# A nanobody against a Flavobacteriaceae carboxypeptidase-like protein

Target, a carboxypeptidase-like protein or possibly one domain of it: MKHIFLIFAFLSSAIMFAQDGATIKGNVLDLEANNTPLEMARVSIKETGDKTISDQEGNFTLKGLNPGTYTVSLSFVGYETKTIEVNVAANHTTQIKESLGANTLSLDALMLTLASSDKNETATITTASN

Starting nanobody: QVQLQESGGGLVQAGGSLRLSCAASGSTDNVLITGWYRQAPGKLRELVAAIFRTGITEYADSVKGRFTISRDNAKNTVYLQMNSLKAEDTAVYYCNALVDEDWRFQSYWGQGTQVTVSS

The predicted pose of the binder on its target:
Amino acid sequence: MKHIFLIFAFLSSAIMFAQDGATIKGNVLDLEANNTPLEMARVSIKETGDKTISDQEGNFTLKGLNPGTYTVSLSFVGYETKTIEVNVAANHTTQIKESLGANTLSLDALMLTLASSDKNETATITTASN
Amino acid sequence: QVQLQESGGGLVQAGGSLRLSCAASGSTDNVLITGWYRQAPGKLRELVAAIFRTGITEYADSVKGRFTISRDNAKNTVYLQMNSLKAEDTAVYYCNALVDEDWRFQSYWGQGTQVTVSS
């Protein structure tokens, strides 16, 4: 009877250890619209390849990260890409808040690219300042 | 997939007005930019006006103050109001939509509508 109890306790401990993960939550704002939420901003982590898109309130969540330092990229078509370094810890939610703005050069380049595009052009249209 | 249908083109006297419509159908939830472009014979296709999902608008310098782009989201339709038309505005006008499809940008074109401005 004592050995059965010890095995159950060990299994319970293993389950708890498997749930240690870090989270990044963020909010992306539209500098061109007085810092209102920026929907459909692309969010990616260089080191993991994880990616998501901001929602109608500009919010995003990246879960299940190992503790460490990550390079987070925030982008929107025709806007400048912002890259930030984020340190995360186990069982911790790190929050970030960033504004993205457009610039004249990236908008001009985008409009010229679209004018010359055709139906078969995919993956050649990028955000500004790759 | 997105399909675009332009309408509203035609023959108009210089100084007159036209309103172009671009109706979008299909998978329109991820359209980022809708715009009007024009091509005159022997020339490259050029921007006229574009409207971003965010509401930002861009205009070619040659049409600023005369043309207005607008959007009716309920109808999935983008409009180009063209006032004070000039002979140099004569062209085929094309609607374009830039879409984010599974983390890839895809551009879609309509078939075009002719605008002819007579002096």
């Amino acid at each position: 009877m004592k050995h059965i109890f010890l095995i159950f306790a060990f299994l319970s401990s293993a389950i708890m250890f498997a749930q240690d993960g870090a989270t990044i939550k963020g909010n992306v704002l539209d500098l061109e619209a007085n810092n209102t939420p920026l929907e459909m901003a692309r969010v990616s982590i260089k080191e993991t390849g994880d990616k998501t898109i901001s929602d109608q309130e500009g919010n995003f969540t990246l879960k299940g990260l190992n503790p460490g330092t990550y390079t987070v990229s925030l982008s929107f078509v025709g806007y400048e890409t912002k890259t930030i370094e984020v340190n995360v810890a186990a069982n911790h939610t790190t929050q970030i808040k960033e504004s993205l703005g457009a610039n004249t050069l990236s908008l001009d380049a985008l409009m010229l690219t679209l004018a010359s595009s055709d139906k078969n052009e995919t993956a050649t249209i990028t955000t500004a300042s790759n | 997939q997105v399909q675009l249908q332009e309408s509203g083109g035609g023959l108009v006297q210089a100084g007159g007005s036209l309103r172009l419509s671009c109706a979008a159908s299909g998978s329109t939830d991820n359209v980022l930019i809708t715009g009007w472009y024009r091509q005159a014979p022997g020339k490259l296709r050029e921007l006229v006006a574009a409207i971003f999902r965010t509401g930002i608008t861009e205009y070619a310098d040659s049409v600023k103050g005369r043309f207005t782009i607008s959007r009716d989201n309920a109808k999935n339709t983008v409009y180009l109001q063209m006032n004070s038309l000039k002979a140099e505005d004569t062209a085929v006008y094309y609607c374009n939509a830039l879409v984010d499809e599974d983390w890839r940008f895809q551009s879609y074109w309509g078939q075009g509508t002719q605008v002819t401005v007579s002096s």

The binder's framework and CDR2 cover a hydrophobic, helical stretch of the target at L107, M111, L114 and A115. CDR1 and CDR2 meet a patch around target M40, F76 and V77, while CDR3 reaches target R42 and the loop bearing T122 and I125. Salt bridges join binder R53 to target E39 and binder D100 to target R42.

Numbering is sequential along each chain, with no antibody scheme applied. All structures and binding outcomes here are computed, not measured. Each mutant is made from the working design, the best one so far.

## CDR2 and the target loops

With T54G, the binder likely ranks far above the starting design. Binder T54 rests against target F76, whereas G54 only grazes target A33. The contacts alone do not explain the gain. Glycine may relieve crowding or allow a backbone turn that threonine resists. T54G enters the working design.

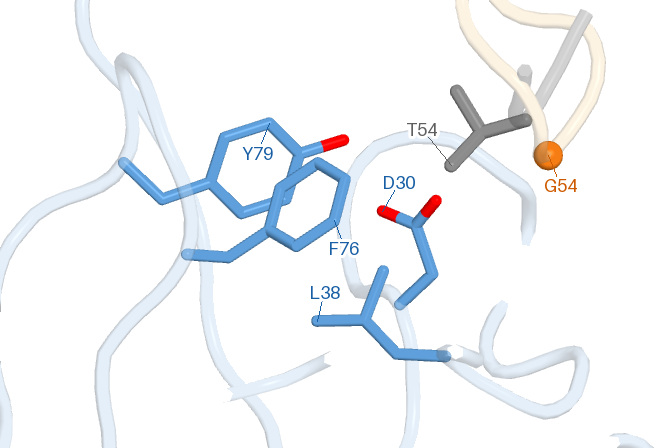
T54G, with the old side chain in gray, the new residue in orange, and target D30, L38, F76 and Y79 in blue. Throughout, dashed lines are the polar contacts of just the one model drawn; the text follows the consensus of the predictions, so the two can differ.

When G54I and the CDR3 edit S107Y go in together, predicted affinity falls sharply. No reliable pose emerges, so the new contacts are unknown. Isoleucine returns a branched side chain to position 54, and tyrosine replaces a small serine that hydrogen-bonds to target S117. Either could crowd the interface, and neither is kept.

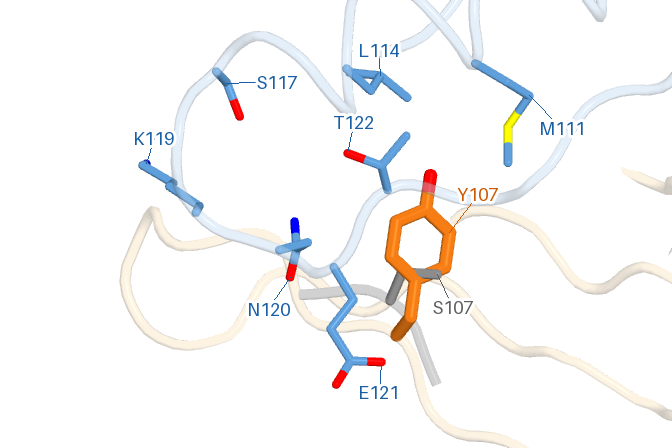
S107Y near target M111, L114, S117, K119 and T122.

For the F52S and E58H mutant, the computed verdict is strongly detrimental. In the working design, F52 lies against target F76, Y79, L107, L110 and M111, and binder E58 touches target L107. Neither replacement holds a stable contact, and the binder sits differently. Losing the ring that spans loop and helix is a plausible cause, though the edits are not tested apart. Both are dropped.

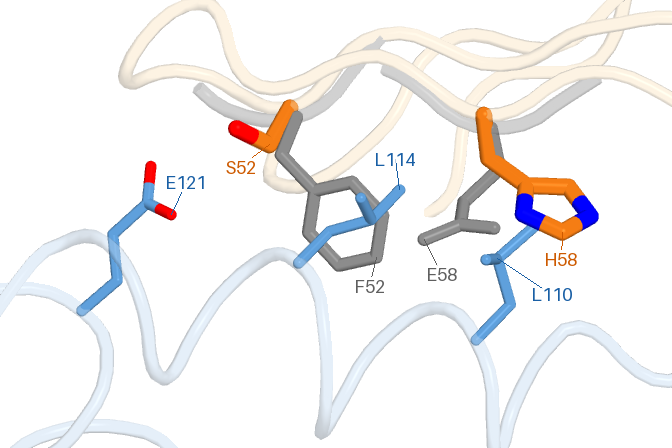
F52S and E58H, with the old binder laid onto the new pose, near target L110, L114 and E121.

I56V is a probable impairment on this target. Binder I56 touches target E32, A33 and Y79. Valine, one carbon smaller, keeps E32 and A33 but no longer reaches Y79, a contact that seems useful in this background. I56 stays.

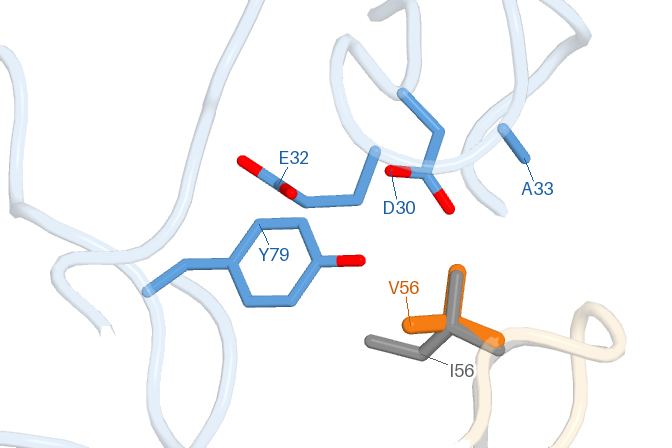
I56V beside target D30, E32, A33 and Y79.

## The face toward the target helix

Our model estimates that I33L with L98F greatly diminishes binding. In CDR1, I33 sits against target V77, while L33 only brushes V77, L110, M111 and L114. In CDR3, F98 keeps the leucine's contacts with target V77, L114 and I125 and adds L110. Binder A50 also gains target M111. The added contacts do not account for the loss, though the new shapes may fit less snugly. Neither edit carries forward.

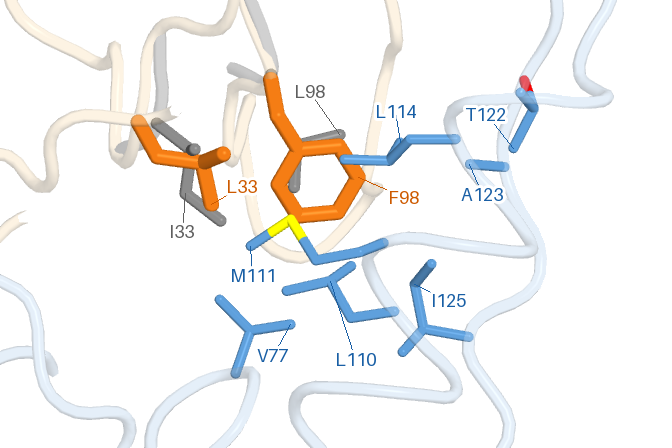
L98F and I33L among target V77, L110, M111, L114 and I125.

With N96L, the binder likely ranks far below the working design. Binder N96 only skims target S117, and leucine finds no lasting partner. The pose shifts: binder L47 gains target L107, but binder Y37 leaves target L114 and A115, and binder R45 loses its hydrogen bond to the target A115 backbone. The small polar asparagine may help seat the framework on the helix, and it stays.

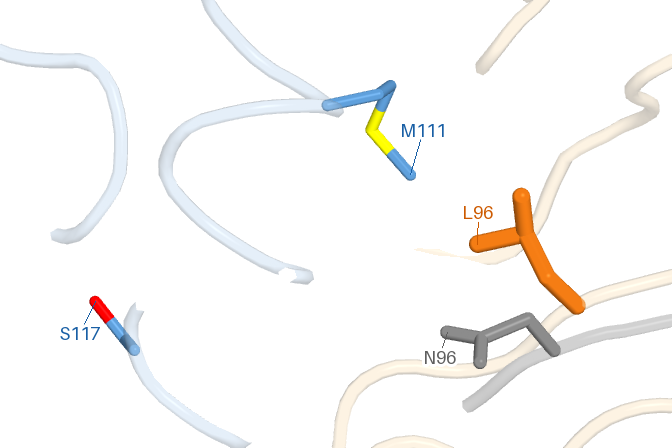
N96L near target M111 and S117.

When R53K and N96F go into the binder, modelled affinity drops steeply. Binder K53 still touches target E39 but loses the salt bridge and the contact with target M40. Binder F96 reaches target L110 and L114. As the pose shifts, binder L47 gains helix contacts, while Y37 loses its own and R45 gives up its bond to the target S117 backbone. The resemblance to N96L suggests that a larger hydrophobe at 96 displaces the framework, although R53K may also cost. Both are discarded.

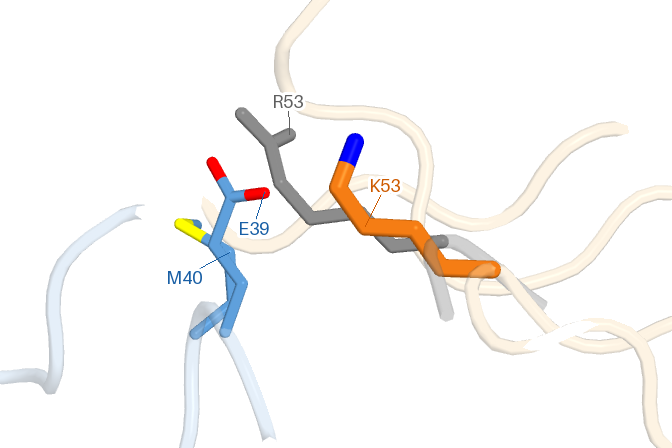
R53K beside target E39 and M40.

## CDR3 and the patch around target R42

For L98W with F105L, the predicted verdict is heavily detrimental. Binder L98 and F105 both lean on target V77 and I125, with L98 also meeting target L114 and F105 target R42. The mutant cannot be placed with confidence. Tryptophan may overfill one site while leucine underfills the other. The working design is unchanged.

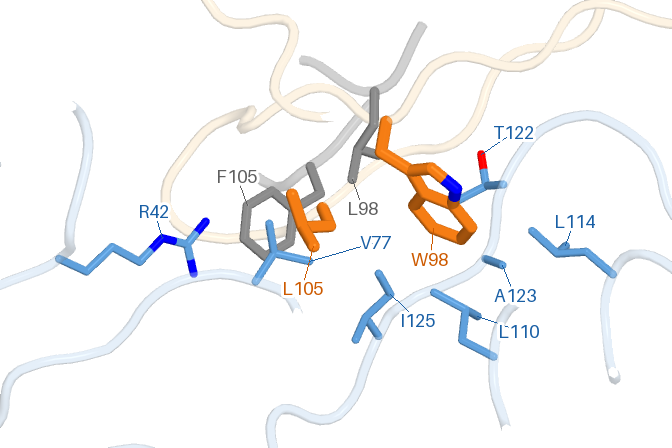
F105L and L98W among target R42, V77, L114 and I125.

F105Y is a probable improvement. The ring keeps its contacts with target R42, V77 and I125, and the residue now hydrogen-bonds to R42. Tyrosine appears to suit a site where hydrophobic surface borders a charged group. F105Y joins T54G in the working design.

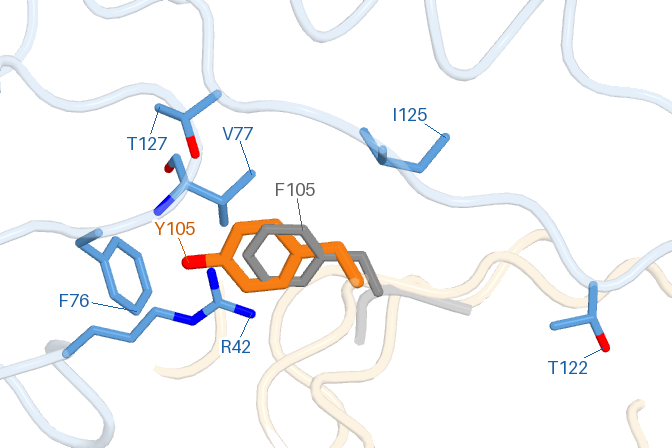
F105Y beside target R42, F76, V77 and I125.

Our model estimates that R104P with Y105S severely weakens binding. Binder R104 has only a glancing contact with target R42, but Y105 supplies both packing and a hydrogen bond. There is no trustworthy pose to inspect. Serine removes the ring and proline restricts the backbone, so either could disrupt CDR3. Neither is retained.

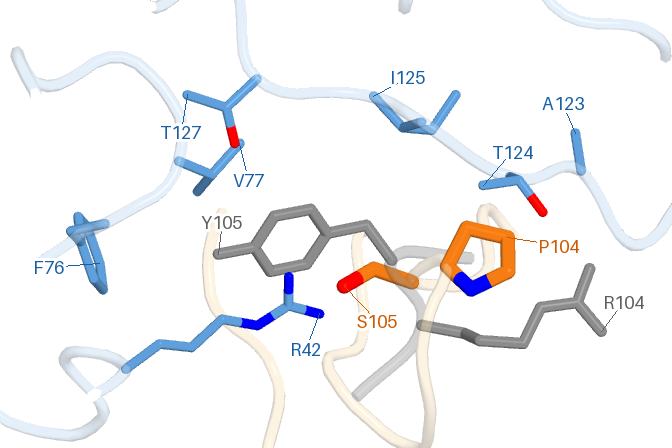
Y105S and R104P, laid onto the earlier design's pose, near target R42, V77, T124 and I125.

With R104E, the binder likely ranks alongside the working design. Glutamate grazes target R42, as arginine does, and also T124, while binder W103 loses its contact with target I53. Tolerance of a charge reversal suggests that this side chain is peripheral. R104 stays.

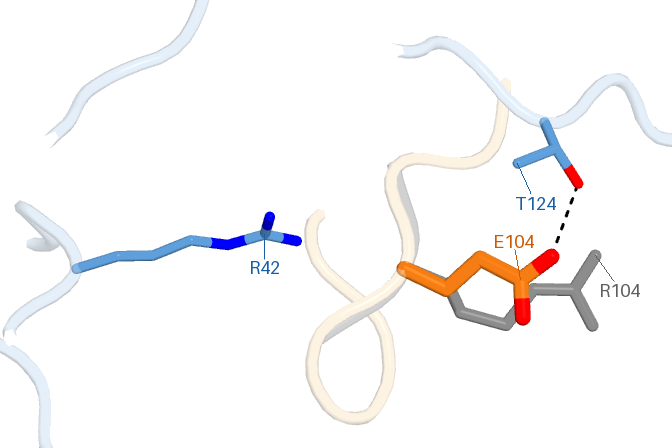
R104E near target R42 and T124.

When L32G and R104S go in, expected affinity falls a long way. In CDR1, L32 covers target M40 and V77, whereas glycine scarcely reaches F76 and V77. Binder position 104 remains marginal. The pose shifts, taking binder N30 off target M40 and moving binder Y37 from target L114 and A115 to M111. Given the tolerance of R104E, the lost leucine is the likelier cause, though it is not isolated. Both edits are dropped.

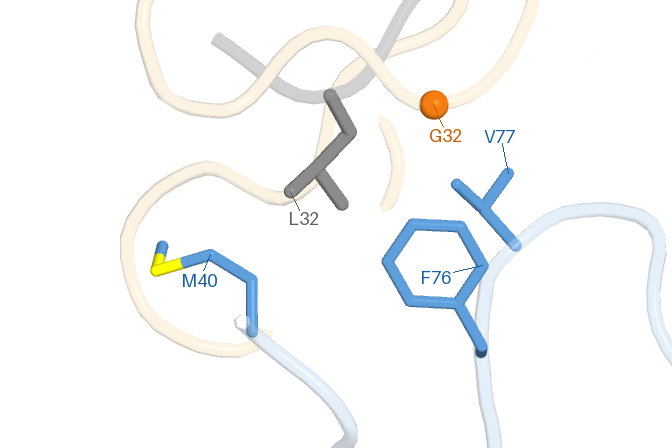
L32G beside target M40, F76 and V77.

For R53Y with Y105F, the computed verdict is strongly detrimental. Binder Y53 still touches target E39 and M40, but a hydrogen bond replaces the salt bridge. Binder F105 loses the hydrogen bond to target R42, while gaining target T127 and a backbone bond to I125. Binder F52 and L98 also lose target F76 and V77, respectively. Undoing F105Y probably explains part of the drop, and the missing charge at 53 may add to it. Neither edit is kept.

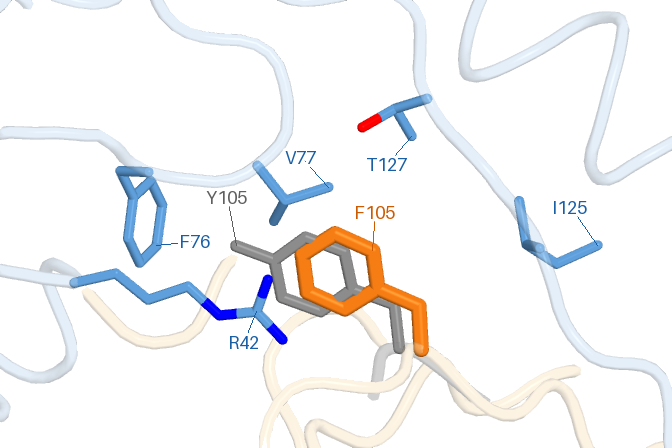
Y105F among target R42, V77, I125 and T127.

## The edges of the interface

I56V, now in the Y105 background, is a probable wash. Valine keeps target E32 but loses A33 and Y79. Elsewhere, binder S107 gains a backbone hydrogen bond with target A123, and binder Y108 meets target T122. These gains may offset the cost seen earlier for the same edit. The working design keeps I56.

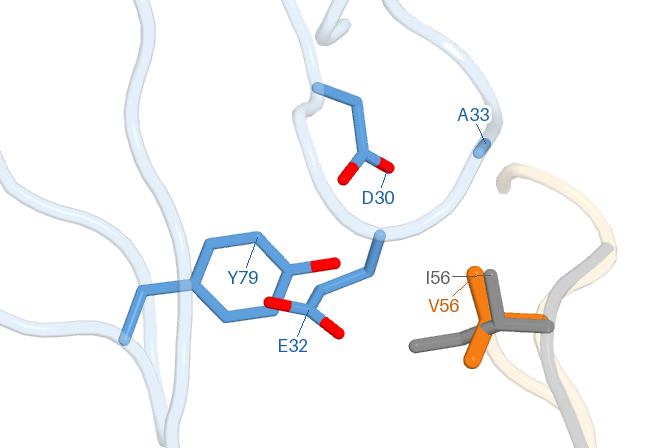
I56V near target D30, E32, A33 and Y79.

Our model estimates that Q106L with Y108I boosts binding. Binder L106 keeps the glutamine's contact with target T122 and adds T124, perhaps suiting the threonine methyl groups. Binder I108 grazes target T122, where Y108 has no stable contact. Binder Q1 and S107 gain hydrogen bonds to target T122 and A123, respectively, and binder R45 meets target K119, while binder N30 leaves target M40. Credit belongs to the pair, and both carry forward.

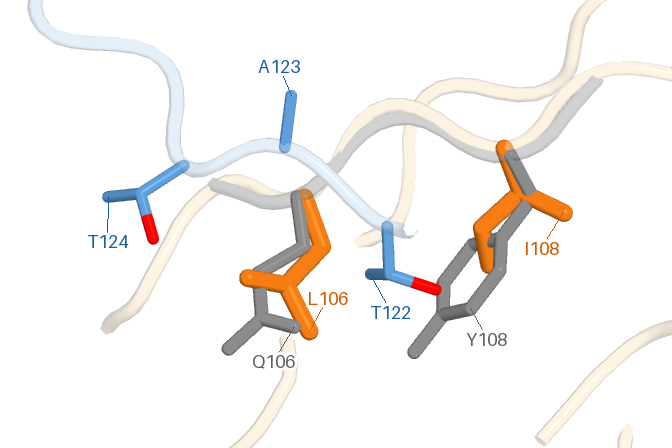
Q106L and Y108I beside target T122, A123 and T124.

## The whole interface

The best design carries T54G, F105Y, Q106L and Y108I. It is predicted to bind far better than the start, with a confidently modelled interface.

Final nanobody: QVQLQESGGGLVQAGGSLRLSCAASGSTDNVLITGWYRQAPGKLRELVAAIFRGGITEYADSVKGRFTISRDNAKNTVYLQMNSLKAEDTAVYYCNALVDEDWRYLSIWGQGTQVTVSS

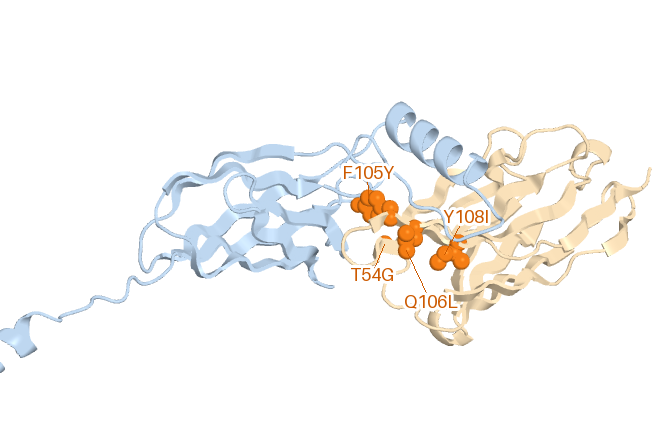
The final complex, with the target in pale blue, the binder in pale orange, and side chains that differ from the start as orange spheres.

The predictions favor hydrophobic cover for the target helix from binder Y37, L47, F52, L98 and W109, with R45 bonding to the target backbone. Binder L32 covers target M40, and R53 pairs with target E39. Around target R42, they favor tyrosine at binder 105, alongside the acidic D100 and aromatic W103. Several of these roles rest on modelled contacts or paired edits alone.

They also favor glycine at binder 54, asparagine over a larger hydrophobe at 96, and the aliphatic pair L106 and I108 by the target's T122 loop. Isoleucine is the safer choice at binder 56, while 104 tolerates a charge reversal. The changes to avoid are those found in poorly ranked mutants: stripping the large side chains from binder 32, 52 or 105, adding bulk at 54, 96, 98 or 107, and giving up the salt bridge at 53.